# Designing an antibody Fv against a Ner winged helix-turn-helix protein

The binder covered a surface of short helices and connecting loops on a Ner winged helix-turn-helix DNA-binding domain-containing protein from Gammaproteobacteria. This patch mixed aromatic rings, charged side chains and exposed backbone.

Target sequence: MDQQTHFQIRKDNGDLKDEFILAALKSSGWTYSTLGEAHGLGKTTLRNAIRSNWPKGEDIIAAAIGMPADAIWPSRFPRREAKRG

Starting design: VH: EVQLVQSGAEVKKPGESLKISCKGSGYSLTGNILGWVRQMPGKGLEWMGDIAAFISITYYSEKFKVQVTISADKSISTAYLQWSSLKASDTAMYYCARQGEDSPVPGFYWGQGTLVTVSS VL: DIVMTQTPLSLSVTPGQPASISCRSSQSLDSGKGYKPLHWYLQKPGQSPQLLIYEVSNRFEGVPDRFSGSGSGTDFTLKISRVEAEDVGVYYCMQSYTSVSTFGQGTKVEIK

Residues are numbered sequentially along each chain, not by an antibody convention, and binder residues are labelled heavy or light. All structures and binding effects were computed, so experiments might tell a different story.

In the starting model, heavy D50 formed a salt bridge with target K56, while heavy F54 lay against target W30, A38 and H39. The heavy CDR3 loop reached target G42, T45 and W54, and the light chain met the region around target S52, K56 and R80. Each mutant was made from and compared with the working design, the best one up to that point.

## Heavy Y59→F

Heavy Y59→F was predicted to be harmful and was dropped. The tyrosine had rested against target K56 and D59 and hydrogen-bonded to the aspartate. Phenylalanine keeps the ring but lacks the hydroxyl, so that bond probably mattered, although the mutant could not be placed reliably on the target.

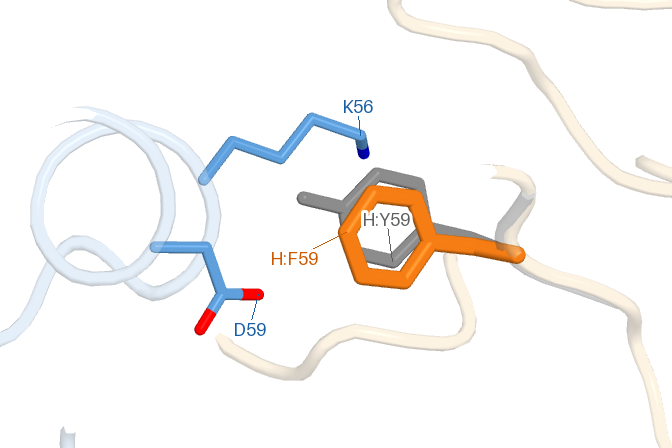
Heavy Y59→F is shown with the old side chain in gray, the new one in orange, and target K56 and D59 in blue. These views use one predicted model apiece and draw its polar contacts as dashes; only those that persist from model to model count as bonds in the text.

## Heavy G31→Y

The predicted effect of heavy G31→Y was negative, so glycine stayed. It had only grazed target H39 and G40, and the mutant's position was uncertain. A large ring may have crowded this spot, or the loop may have needed glycine's backbone freedom.

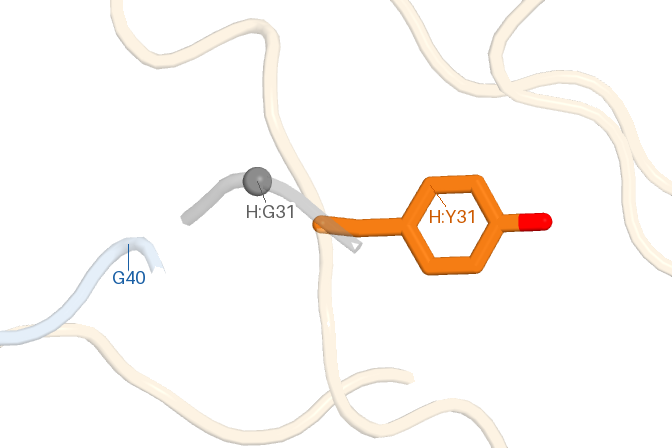
Heavy G31→Y is shown beside target G40.

## Light Y97→R + light T98→N

Light Y97→R + light T98→N was computed to be unfavorable and was discarded. Light Y97 had leaned on target R79, with light T98 brushing target P55. No dependable complex emerged. Bringing one arginine toward another could have caused repulsion, but the replacements were not tested separately.

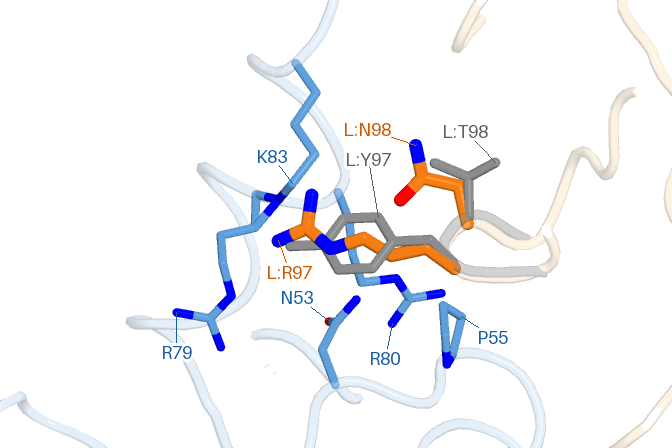
Light Y97→R + light T98→N appears with target N53, P55, R79, R80 and K83.

## Heavy F54→Y + heavy I57→Y + light S99→K

Heavy F54→Y + heavy I57→Y + light S99→K was predicted to be harmful, leaving the starting design in place. Heavy F54 had nestled against target W30, A38 and H39, and heavy I57 against target D59. Light S99 had hydrogen-bonded to target K56 and R80. Lysine plausibly suited these positive neighbors poorly, but without a trustworthy model neither new tyrosine could be ruled out as a cause.

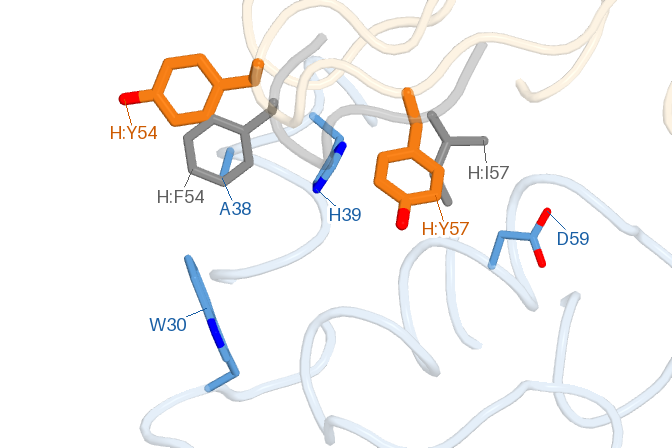
Heavy F54→Y + heavy I57→Y is drawn with target W30, A38, H39 and D59.

## Heavy N32→P + heavy L34→Y + light S99→Y

For heavy N32→P + heavy L34→Y + light S99→Y, the predicted effect was positive, and all three entered the working design. Light Y99 kept the backbone hydrogen bond to target K56. In place of serine's bond to target R80, it lay against target P55, D59, R80 and R84 and hydrogen-bonded to D59 and R84. A broad ring with a polar tip suits such mixed surroundings.

Neither heavy position had made steady contact before, and afterward only heavy P32 skimmed target H39. Nearby, heavy T30 gained a hydrogen bond to the backbone of target A38. The improvement could therefore have come from either chain.

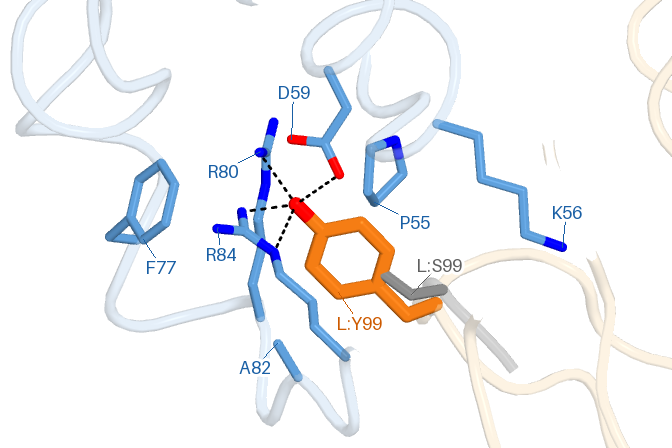
Light S99→Y is shown among target P55, K56, D59, R80 and R84.

## Heavy P32→N + heavy A52→R

Heavy P32→N + heavy A52→R was computed to be strongly unfavorable and was rejected. The proline had lightly touched target H39, while the alanine had no steady partner. The mutant found no convincing placement. Arginine may have been too long or too positive near target K56, and removing proline may also have loosened its loop.

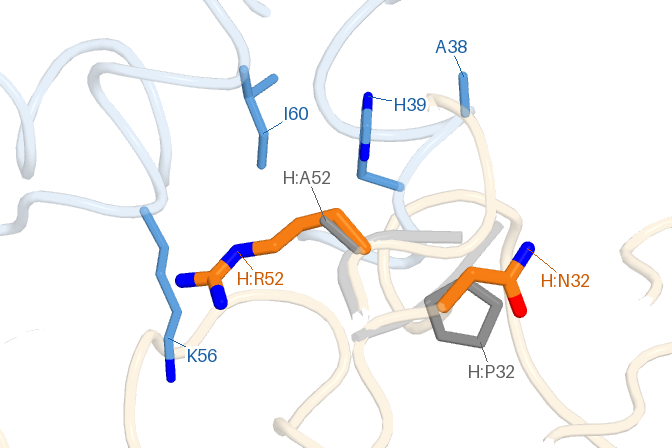
Heavy P32→N + heavy A52→R appears with target A38, H39, K56 and I60.

## Heavy G100→M + light Y97→S

The predicted effect of heavy G100→M + light Y97→S was negative, and neither was kept. Heavy G100 had grazed target G40 and L41. Light Y97 by now rested on target N53 and made a backbone hydrogen bond to it. The new contacts were uncertain, but methionine could have crowded the target loop, while serine gave up the ring's packing surface.

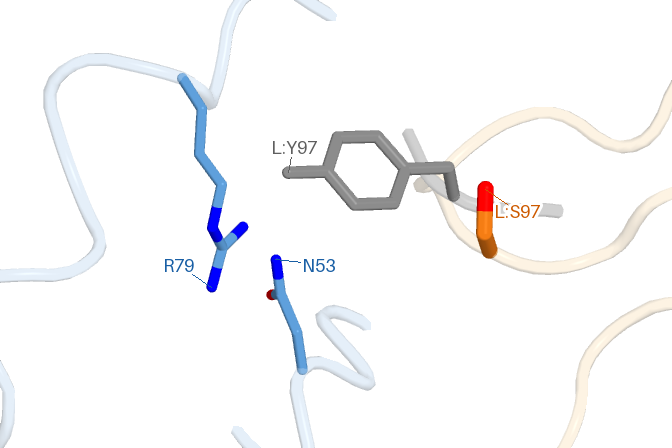
Light Y97→S is drawn with target N53 and R79.

## Heavy D102→N + light T98→G + light S101→Y

Heavy D102→N + light T98→G + light S101→Y was predicted to be helpful and became the working design. Light S101 had lacked a steady partner, whereas the tyrosine both lay against target K56 and hydrogen-bonded to it. A ring can cover lysine's hydrocarbon stem while its hydroxyl meets polar atoms, making this a plausible, though not isolated, source of the gain.

Heavy 102 still only brushed target G42 and T45, and light 98 shifted its faint contacts from target P55 and R79 to P55 and K56. Packing was lost between heavy I33 and target K56, heavy I55 and target D59, and light Y35 and target W54.

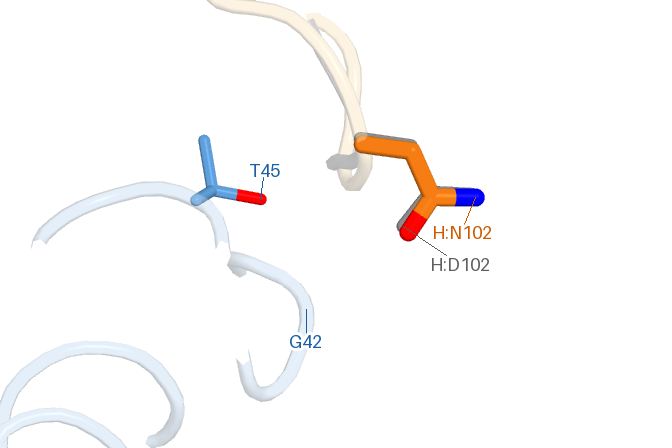
Heavy D102→N is shown beside target G42 and T45.

## Heavy I33→D + heavy Y59→R

Heavy I33→D + heavy Y59→R was predicted to be very harmful and was set aside. Heavy I33 had sat at the edge of target H39, K56 and I60. Heavy Y59 had covered target K56, hydrogen-bonded to target D59 and paired backbones with target K83. No reliable arrangement replaced these contacts. Losing the tyrosine probably hurt again, and a partly buried aspartate may have added to the cost.

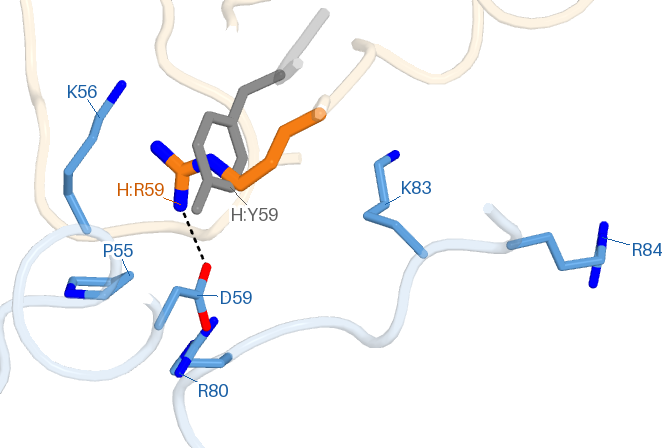
Heavy Y59→R appears among target P55, K56, D59, R80, K83 and R84.

## Heavy A52→L + light D30→E

Heavy A52→L + light D30→E was computed to be favorable, and both were carried forward. Leucine reached target I60 where alanine had made no steady contact, although heavy I55 lost its packing against target I60 and A63. Light 30 had no consistent partner before or after. The pairing of two hydrophobic side chains was thus the likelier explanation, though leucine was never tested alone.

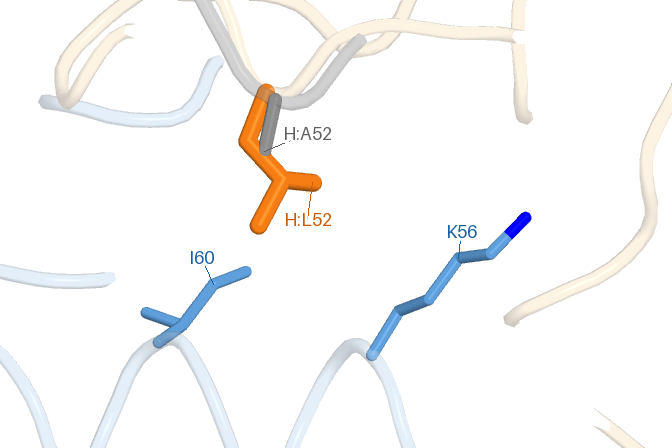
Heavy A52→L is drawn with target K56 and I60.

## Heavy D50→Y + heavy L52→V + heavy P104→L

The predicted effect of heavy D50→Y + heavy L52→V + heavy P104→L was strongly negative, so the working design stood. The mutant removed the charge paired with target K56, shortened the side chain reaching target I60 and replaced the proline lying on target W54. Any of these might explain why it could not be positioned with confidence.

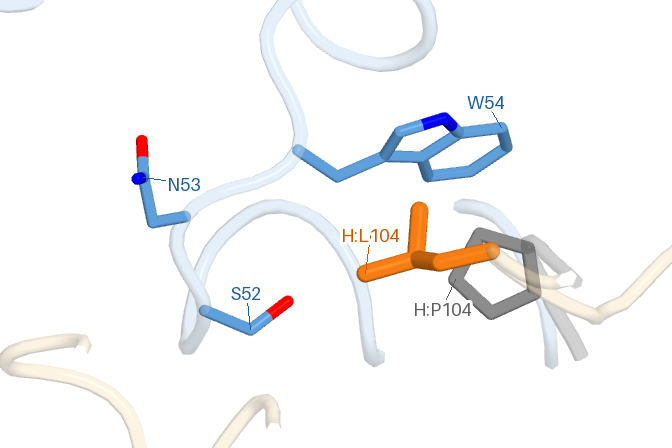
Heavy P104→L is shown with target S52, N53 and W54.

## Heavy R98→Y + heavy G100→A + light Y35→K

Heavy R98→Y + heavy G100→A + light Y35→K was computed to be unfavorable and was not adopted. Heavy R98 had hydrogen-bonded to the backbone of target G40, and heavy G100 had skimmed target L41. Neither successor made steady contact. The binder sat differently, with light 35 leaving the fringe of target S52 and N53 to lie against target Q4 and make a backbone hydrogen bond there. That new contact apparently did not repay the losses.

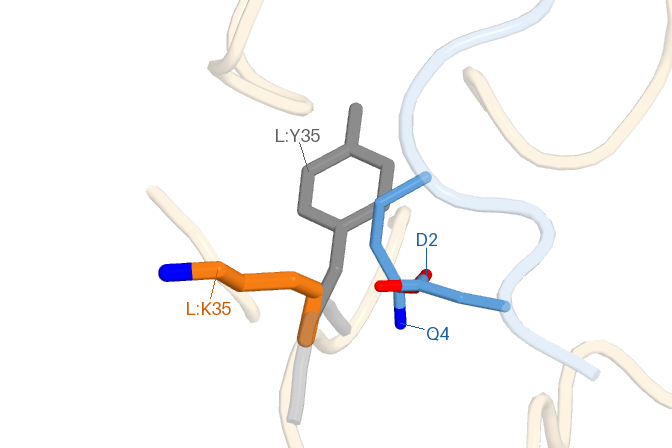
Light Y35→K appears with target D2 and Q4.

## Heavy Q99→M

Heavy Q99→M was predicted to be helpful and joined the working design. Glutamine had only brushed target L41 and W54, whereas methionine settled against the tryptophan. As the sole replacement, it accounted for the gain, probably because a flexible, nonpolar side chain suited the indole ring better than an amide did.

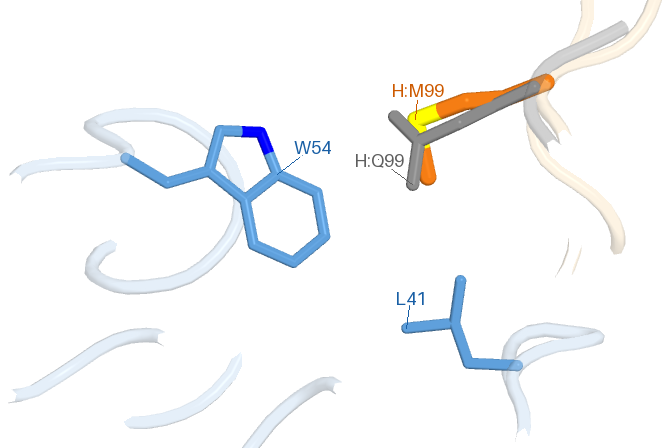
Heavy Q99→M is drawn beside target L41 and W54.

## Heavy I55→T + light K33→N

Heavy I55→T + light K33→N was predicted to be harmless, but brought no clear gain and was not retained. Isoleucine had pressed against target H39, while threonine merely grazed target H39 and A63. Light 33 stayed in faint contact with target R51 and S52. Heavy L52 also lost its packing against target I60, and the contacts did not explain why these losses cost so little.

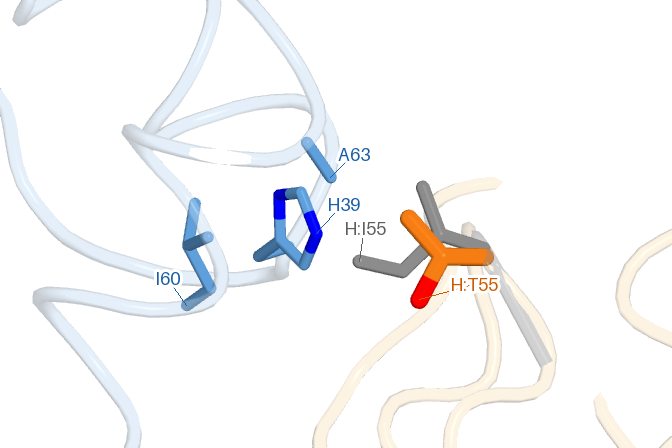
Heavy I55→T is shown with target H39, I60 and A63.

## Heavy D50→H + light Y99→V

Heavy D50→H + light Y99→V was computed to be highly unfavorable and was dropped. Histidine could not supply aspartate's negative charge to target K56. Valine lacked both the ring that had spread across target P55, K56, D59, R80 and K83 and the hydroxyl bonded to D59. The complex was poorly defined, and either loss may have contributed.

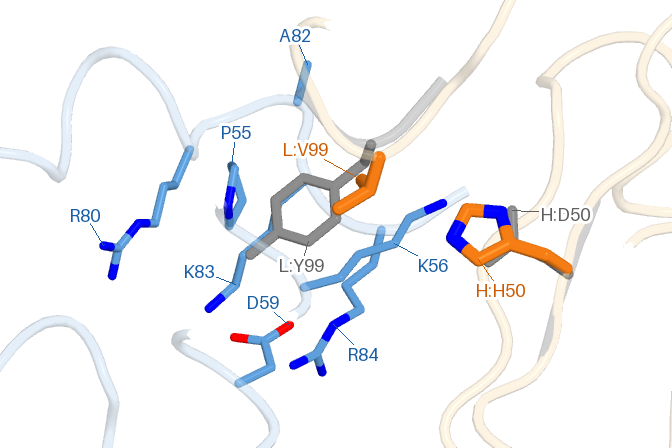
Heavy D50→H + light Y99→V appears among target P55, K56, D59, R80 and K83.

## The final design and what the target wanted

The best design was the one produced by heavy Q99→M. It carried heavy N32→P + L34→Y + A52→L + Q99→M + D102→N and light D30→E + T98→G + S99→Y + S101→Y. Its predicted binding was far better than the start's, and its interface was modelled with moderate confidence.

Final design: VH: EVQLVQSGAEVKKPGESLKISCKGSGYSLTGPIYGWVRQMPGKGLEWMGDILAFISITYYSEKFKVQVTISADKSISTAYLQWSSLKASDTAMYYCARMGENSPVPGFYWGQGTLVTVSS VL: DIVMTQTPLSLSVTPGQPASISCRSSQSLESGKGYKPLHWYLQKPGQSPQLLIYEVSNRFEGVPDRFSGSGSGTDFTLKISRVEAEDVGVYYCMQSYGYVYTFGQGTKVEIK

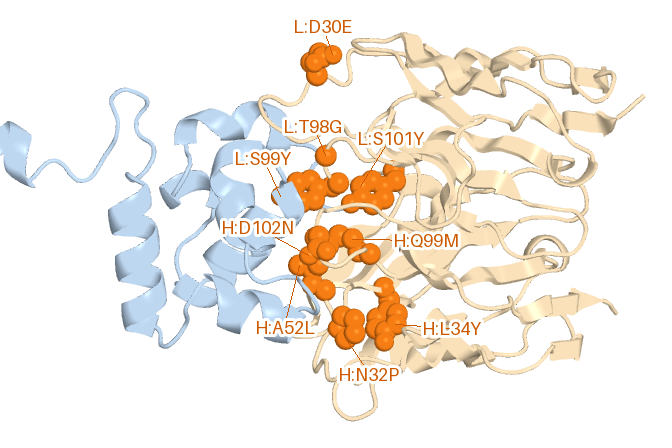
The final complex shows the target in pale blue and the binder in pale orange, with side chains that differ from the start as orange spheres.

The predictions favored an acid and a cluster of tyrosines around target K56 and D59. Heavy D50 supplied the salt bridge, while heavy Y59, light Y99 and light Y101 combined ring packing with hydrogen bonds. Nonpolar side chains suited the flanks: heavy M99 and P104 on target W54, heavy L52 on target I60, and heavy F54 on target W30, A38 and H39. Heavy R98 and the backbones of heavy G31 and E101 hydrogen-bonded along the target stretch from A38 to T45. Heavy 55 and light 33 tolerated smaller polar residues.

The predictions argued most directly against removing the hydroxyl of heavy Y59 or putting a bulky ring at heavy 31. With less certainty, because the replacements came in groups, they also disfavored losing heavy D50 or light Y97, enlarging heavy G100, and placing positive side chains at heavy 52, heavy 59 or light 99, close to target K56.